# Shaping a minibinder for lactaldehyde reductase

The target, bacterial lactaldehyde reductase: MLIAANMAGIAFSNAQVGLVHALAHSVGAKFKVHHGLANSILLPACLRYNADACGEIYLNILSALGVNIERIQPDEAGDVLADKIVEFTKKLSLPQKLRDVGVPEKGLKECSEIALSDGAIIYNPKFVTDSTEILRIYQLAW

The starting minibinder, 80 residues long: YEEELEALFLGYDDEDAKRAVRILEKLVREMKGFSEDEAREYLREIINEAMEEDEFDVRVLIAFLIAWEYAKERIKKRKQ

Modelled complex:
């Protein structure tokens, strides 16, 4: 408990949230989705996308949440953390998918192109140079 | 536990991290004595308020998750 709380002290920096922010900003601007709500819907998919670059940070967060990380590899931590967030937002009755908040499937391609040019994306731990990667993330969150 | 939460961010000079600690401390204090259902409904209410004030972002979401897990552990201990 006490040691696990020590690991939770690592808050996400702009570098850790750049992808989520770029994607949320695009759908929010295009389809009038509340920015924070879009972030909560997109965060799980973005964690899975960044998992191979942020595994130790994600393990630290998981440990702080009380998860036994002995058998969790760094490249698995993003999926485990994403699952914890989905479980939590479900318990709070928050929308789970972009379609639930008025984002049409046909709009995802344009949003992915807009998000690629968003300045916040340059802070992402991985370079994102192709809007098809972003489209794939949107499709998982739809 | 309040002292433990404050020690959690010692050594960090990040204003966003300090904000997350203050949020965590407030939530843990206000949920003292809550049942699991009361904690869930309280967090839902606070998230809605954060959205209305345009203060709900990724770091705030993580702080709420930590507070929720902490509250669940306290509830389990009281029942033992």
């Amino acid at each position: 408990m006490l040691i696990a709380a020590n690991m939770a002290g690592i808050a996400f920096s702009n570098a850790q949230v750049g992808l989520v922010h770029a994607l949320a900003h695009s759908v929010g601007a295009k389809f009038k989705v509340h920015h924070g709500l879009a972030n909560s819907i997109l965060l799980p998919a973005c964690l899975r996308y960044n998992a191979d670059a942020c595994g130790e940070i994600y393990l630290n967060i998981l440990s702080a949440l009380g998860v036994n990380i002995e058998r969790i590899q760094p490249d698995e931590a993003g999926d485990v953390l994403a699952d914890k967030i989905v479980e939590f937002t479900k318990k709070l009755s928050l929308p789970q998918k972009l379609r639930d908040v008025g984002v049409p499937e046909k709009g995802l391609k344009e949003c992915s192109e807009i998000a690629l040019s968003d300045g916040a994306i340059i802070y992402n731990p991985k370079f994102v140079t192709d809007s098809t990667e972003i489209l794939r993330i949107y499709q998982l969150a739809w | 536990y309040e002292e433990e939460l404050e020690a959690l961010f010692l050594g960090y000079d990040d204003e966003d991290a300090k904000r997350a600690v203050r949020i965590l401390e407030k939530l843990v204090r206000e949920m003292k004595g809550f049942s699991e259902d009361e904690a869930r409904e309280y967090l839902r209410e606070i998230i809605n308020e954060a959205m209305e004030e345009d203060e709900f972002d990724v770091r705030v979401l993580i702080a709420f998750l930590i507070a929720w897990e902490y509250a669940k552990e306290r509830i389990k201990k009281r029942k033992q």

The site is largely helical. The target's Leu65, Phe88 and Leu94 offer nonpolar surface, with its Lys84 and Lys91 nearby, while its Phe12 to Val17 and His34 to Ser40 stretches mix nonpolar and hydrogen-bonding groups. The starting binder meets these mainly through helices 3 and 4 and the loop between them. All structures and binding effects here are computed rather than measured, and they may be mistaken.

Each design is compared with the parent sequence, meaning the best one so far. Replacements are always in the binder.

## The Phe88 patch and its surroundings

Problem: Binder Leu65, in helix 4, lies against the target's Leu65 and Phe88. What does L65Y do?

Solution: The design is predicted to bind worse and is dropped. The model finds no reliable placement for it. Tyrosine may be too bulky or too polar for this nonpolar spot.

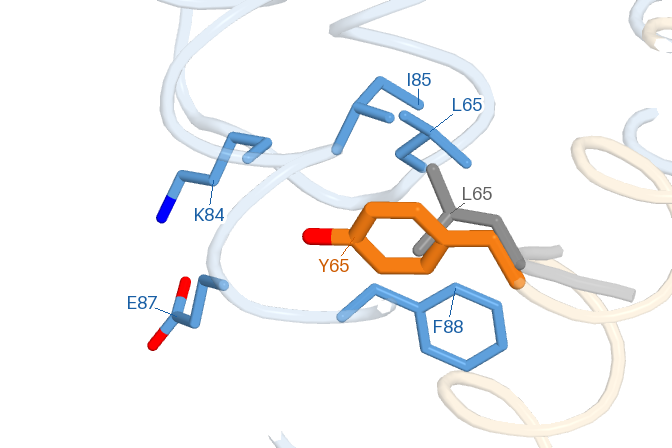
L65Y near target Leu65, Ile85 and Phe88, with the old side chain gray, the new one orange and target residues blue. Only one of the repeated predictions is pictured each time, with dashes for its possible hydrogen bonds; a bond that most other predictions lack is treated as absent in the text.

Problem: Further along helix 4, Trp68 rests on target Phe88 and Lys91. How does W68I fare?

Solution: It is expected to hurt greatly, so tryptophan stays. The binder's position becomes uncertain. A short, branched side chain probably cannot cover the surface that the broad ring does.

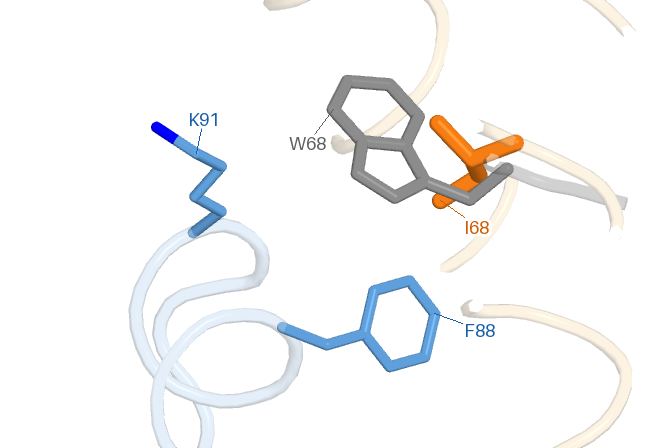
W68I beside target Phe88 and Lys91.

Problem: Glu4, in binder helix 1, only grazes target Leu2. What follows from E4F?

Solution: Predicted binding is about the same, and the parent sequence stands. The binder shifts and its Phe4 meets target Ala64, a contact that brings no evident net benefit.

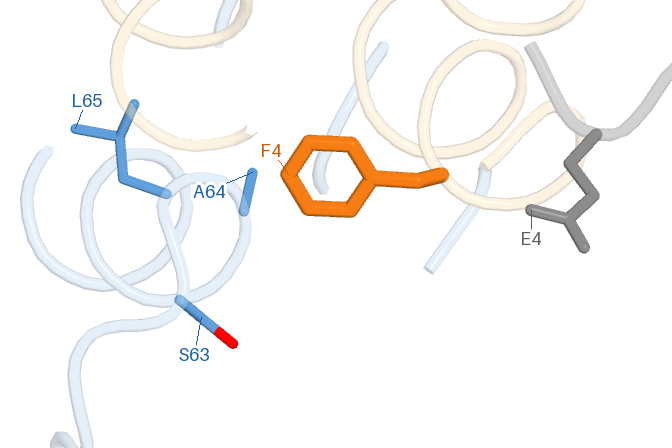
E4F with target Ser63, Ala64 and Leu65.

Problem: W68D puts aspartate where the binder's tryptophan meets target Phe88 and Lys91. What is the effect?

Solution: By the model, this design is far less likely to bind, and it is discarded. No dependable arrangement emerges. Aspartate could in principle pair with lysine, but that seems a poor trade for the aromatic surface.

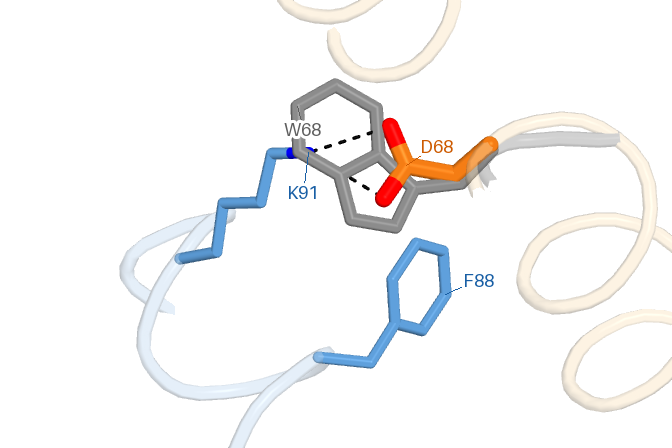
W68D beside target Phe88 and Lys91.

Problem: Ile47, in binder helix 3, touches target Leu94. What happens with I47T?

Solution: The design is predicted to bind far better and becomes the parent sequence. Thr47 still touches target Leu94, which binder Met51 now reaches too. The smaller side chain may let its neighbor settle in, though the contacts hardly explain so large a gain.

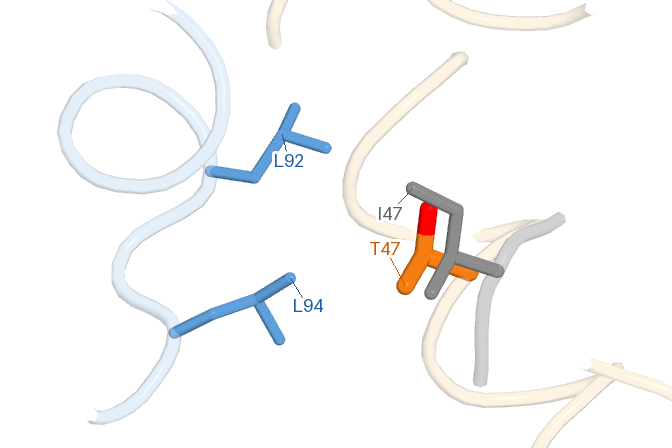
I47T with target Leu92 and Leu94.

Problem: One turn away, binder Leu43 leans on target Phe88. How does L43K compare?

Solution: Predicted binding is far worse, and leucine is retained. The model cannot place this binder with confidence, plausibly because burying a charge beside a nonpolar patch is costly.

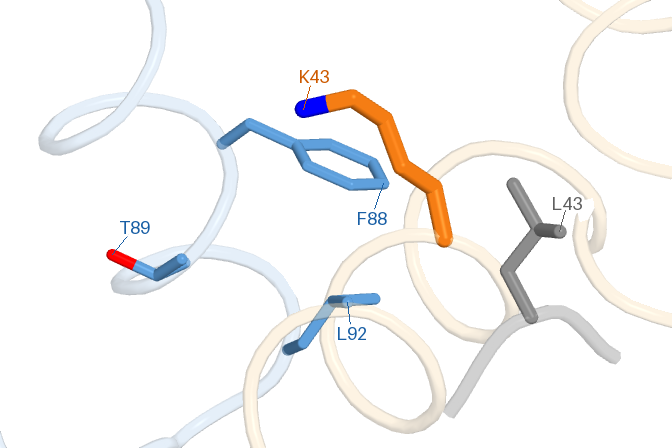
L43K near target Phe88, Thr89 and Leu92.

## Helix 2, the loops and nearby contacts

Problem: Leu24, in binder helix 2, contacts target Ala5. What comes of L24A?

Solution: The replacement is expected to help and joins I47T in the parent sequence. Ala24 has no lasting target contact, but binder Tyr12 now meets target Ile10. Removing bulk may let this side of the binder sit more comfortably.

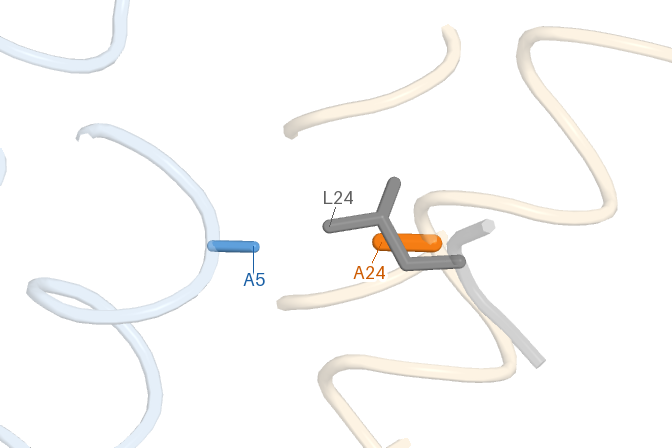
L24A with target Ala5.

Problem: Binder Ala17 touches target Gly9, binder Arg40 touches target Lys91, and binder Leu61 lies against target Ser40 and Phe88. What do A17L, R40K and L61N do together?

Solution: They make binding far less likely in the model, and none is kept. No trustworthy complex is found. Polar asparagine beside target Phe88 is one suspect and crowding at target Gly9 another, but the effects cannot be separated.

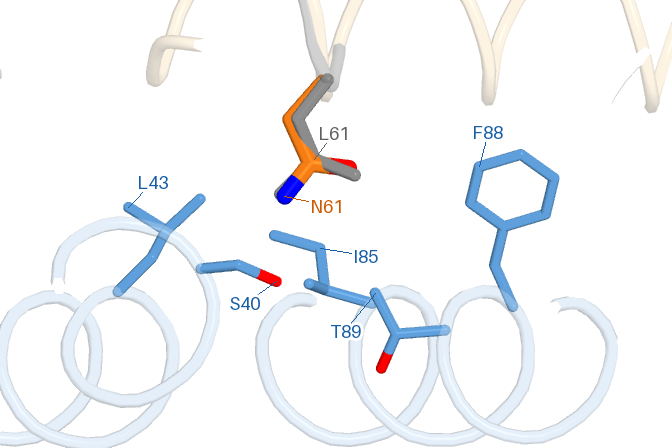
L61N among target Ser40, Leu43, Ile85 and Phe88.

Problem: Phe56, in the binder loop before helix 4, covers target Gly36. What does F56S change?

Solution: The design is predicted to bind far worse, so phenylalanine remains. Ser56 only brushes target His35, Gly36 and Asn39, and the binder shifts. Despite new contacts through its Thr47 and Met51, it loses the hydrogen bond to target His34, and its Arg40 and Leu43 leave target Lys91 and Phe88. The ring probably steadies the interface by lying over the exposed glycine.

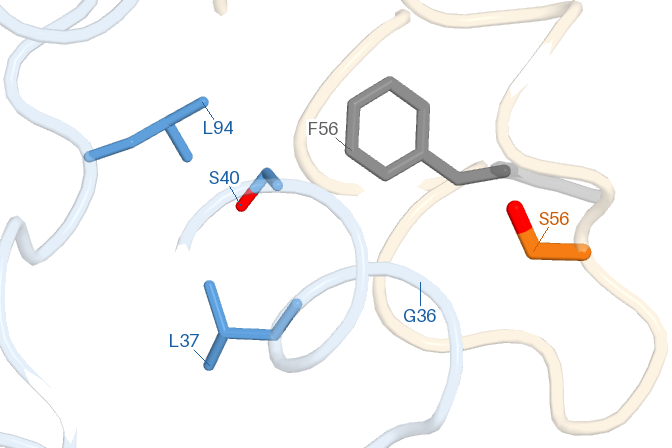
F56S with target Gly36, Leu37, Ser40 and Leu94.

Problem: Binder Glu25, in helix 2, sits against target Leu2. Does E25Q matter?

Solution: The prediction hardly moves, and the replacement is not adopted. Gln25 keeps the contact, while a shift brings binder Val21 against target Ile10 and binder Glu69 against target Lys84. The charge at position 25 appears unimportant.

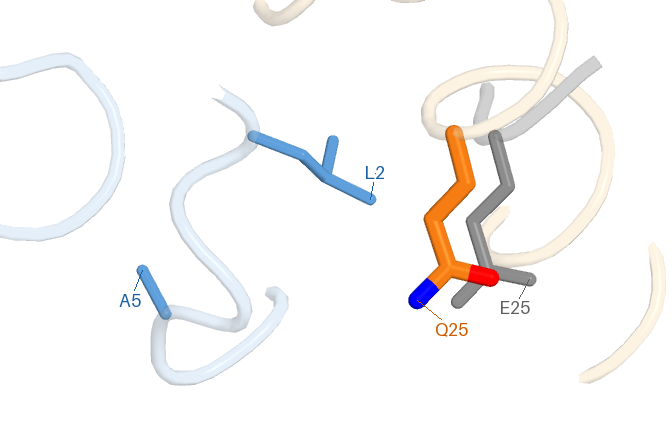
E25Q near target Leu2 and Ala5.

Problem: The binder's loop residue Tyr12 touches target Ile10. How does Y12K fare?

Solution: The design is about as likely to bind, by the model, and tyrosine stays. Lys12 finds no steady partner, which suggests that the ring's contact is dispensable.

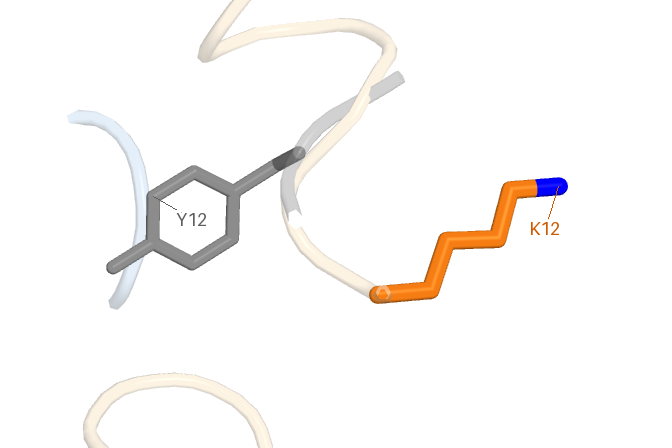
Y12K, with no target residue near enough to draw.

## Helix 4 and the interface edges

Problem: Binder Val58 contacts target Phe12, Val17, Asn39 and Leu43. Binder Arg59 touches target Phe12 and Ser13, hydrogen-bonding to the former's backbone, and binder Ile66 now meets target Ala8. What do V58P, R59Y and I66Y do?

Solution: The design is predicted to bind better, and all three enter the parent sequence. In a shifted complex, Pro58 meets target Val17 and Asn39, Tyr59 lies against target Ser13 and Val17 and hydrogen-bonds to the Ser13 backbone, and Tyr66 reaches target Leu65. Binder Phe56 gains a backbone hydrogen bond with target Asn39, though some contacts lapse, including binder Leu61 with target Phe88. Proline often suits the start of a helix and tyrosines add surface, but no single replacement can be credited.

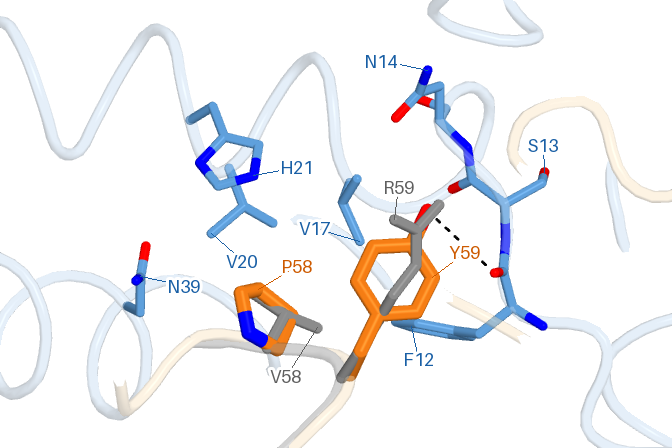
V58P and R59Y near target Phe12, Ser13, Val17 and Asn39.

Problem: Glu3, in binder helix 1, has no consistent target contact. What does the charge reversal E3R do?

Solution: It is expected to make little difference and is left out. Arg3 also stays clear of the target, which probably explains the indifference, although binder Phe56 loses touch with target Leu94.

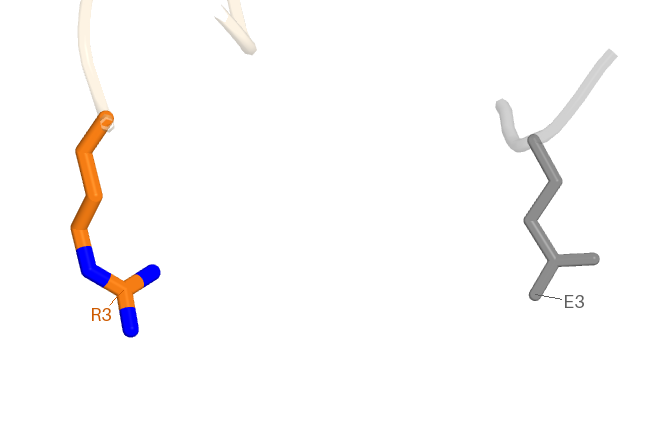
E3R, with no target residue within drawing range.

Problem: Binder Tyr59 engages target Ser13 and Val17, binder Tyr66 touches target Leu65, and binder Tyr70 has no steady partner. What results from Y59R, Y66F and Y70K?

Solution: Predicted binding is roughly level, so the parent sequence holds. Arg59 hydrogen-bonds to target Asn14 and the Ser13 backbone, Phe66 still meets target Leu65, and Lys70 skims target Ala64. Binder Arg44 also gains a hydrogen bond to target Ser93. The new residues at 59 and 66 seem to do much the same jobs as the old.

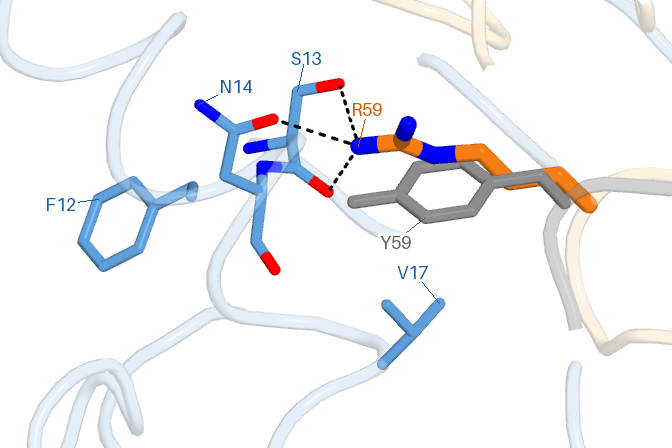
Y59R with target Phe12, Ser13, Asn14 and Val17.

Problem: Binder Asp16 has no stable target contact, binder Tyr66 rests on target Leu65, and binder Glu69 forms a salt bridge with target Lys84. How do D16E, Y66M and E69R fare?

Solution: Together they are expected to hurt, and they are dropped. Glu16 remains unengaged, Met66 touches target Ala64 and Leu65, and Arg69 meets target Leu65 and Gly66 while hydrogen-bonding to the Ala64 backbone. Losing the salt bridge or the ring may be responsible, even though binder Lys72 no longer sits near the like charge of target Lys84.

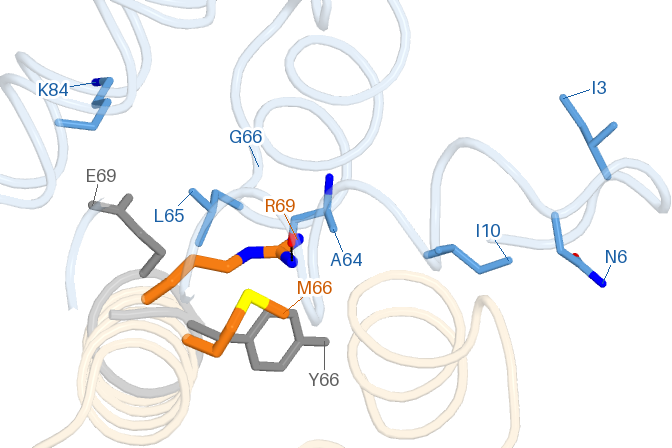
Y66M and E69R near target Ala64, Leu65, Gly66 and Lys84.

## Around target Lys91 and Gly36

Problem: Arg40, in binder helix 3, lies alongside target Lys91. What is the effect of R40I?

Solution: The model sees about the same chance of binding, and arginine is kept. Ile40 preserves the contact, and binder Pro58 picks up target Phe12. The contact at 40 probably depends more on carbon surface than on charge.

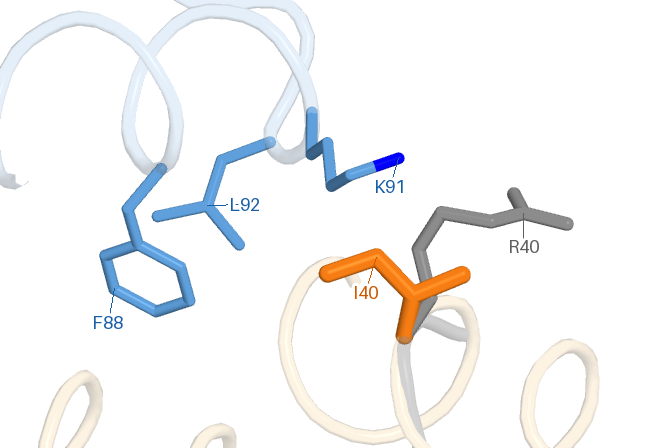
R40I with target Phe88, Lys91 and Leu92.

Problem: Binder Phe56 touches target Gly36 and Leu94 and makes a backbone hydrogen bond with target Asn39. Binder Tyr59 engages target Ser13 and Val17, and binder Tyr66 meets target Leu65. What do F56H, Y59M and Y66V bring?

Solution: The design is predicted to bind far worse and is set aside. On the target, His56 keeps Gly36 and Asn39 but loses Leu94, Met59 touches Phe12 and Val17 without the Ser13 bond, and Val66 keeps Leu65. The binder shifts, and its Met51 leaves target His34. F56S also breaks that hydrogen bond, making position 56 a suspect, but any of the three could contribute.

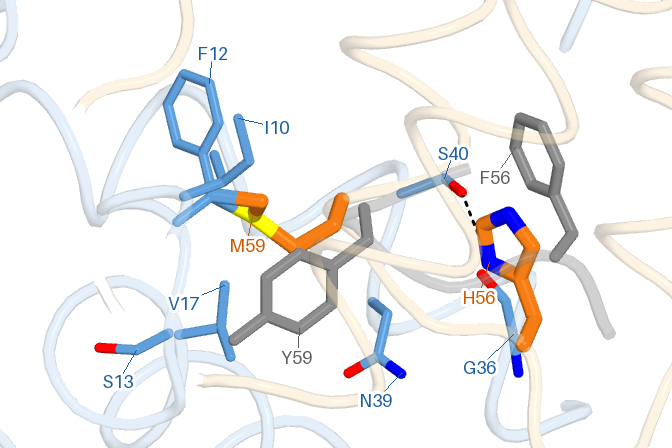
F56H and Y59M near target Phe12, Ser13, Val17, Gly36 and Asn39.

Problem: Binder Trp68 still spans target Phe88 and Lys91. What about W68Y?

Solution: Expected binding is essentially unchanged, and tryptophan stays. Tyr68 keeps both partners, while binder Pro58 and Leu61 gain target Phe12 and Phe88, respectively. Set beside isoleucine and aspartate, this suggests that a broad aromatic face is what counts.

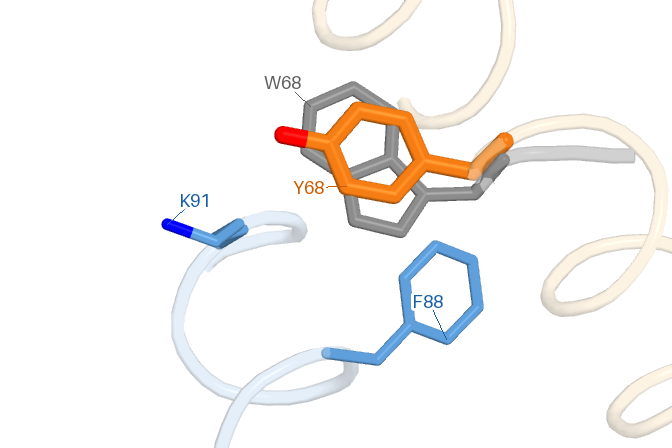
W68Y beside target Phe88 and Lys91.

Problem: Met51, in binder helix 3, nestles against target His34, Gly36 and Leu37, with a backbone hydrogen bond to that histidine. How does M51W compare?

Solution: It is expected to hurt badly and is not kept. Trp51 touches target His34, Leu37 and Leu94, but the hydrogen bond disappears, as does the one between binder Phe56 and target Asn39. Binder Arg44 gains a bond to the backbone of target Leu92. The rigid ring probably disturbs a close fit that flexible methionine allows.

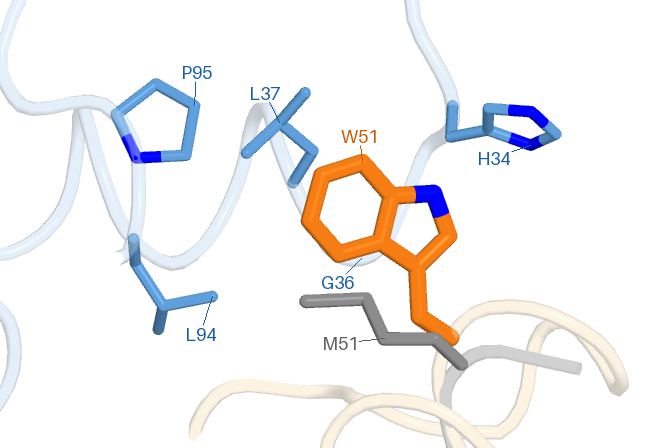
M51W among target His34, Gly36, Leu37 and Leu94.

## The whole interface

The best design carries L24A, I47T, V58P, R59Y and I66Y. It is predicted to bind far better than the start, with a confidently modelled interface.

Its sequence: YEEELEALFLGYDDEDAKRAVRIAEKLVREMKGFSEDEAREYLREITNEAMEEDEFDPYVLIAFLYAWEYAKERIKKRKQ

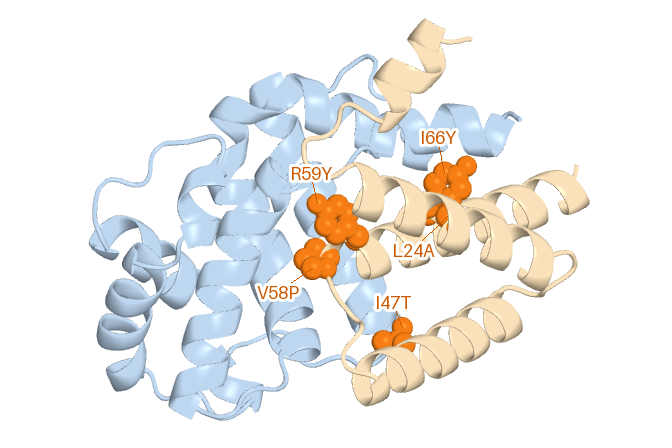
The final complex, with the target pale blue, the binder pale orange and side chains that differ from the start as orange spheres.

The predictions favor nonpolar cover for target Phe88, supplied by binder Leu43, Phe64, Leu65 and either tryptophan or tyrosine at 68. Along the target's His34 to Asn39 stretch, they favor the binder's flexible Met51 and aromatic Phe56, with their backbone hydrogen bonds intact. Smaller residues are preferred at binder positions 47 (threonine) and 24 (alanine). Binder Pro58, Tyr59 and Tyr66 are favored as a group, and a hydrogen-bond donor at 59, a ring at 66 and an acid at 69 facing target Lys84 look useful, though none is tested alone.

The predictions argue against lysine at binder position 43, tryptophan at 51, serine at 56, tyrosine at 65 and loss of the ring at 68. The replacements tried singly at 3, 4, 12, 25 and 40 are expected to change little.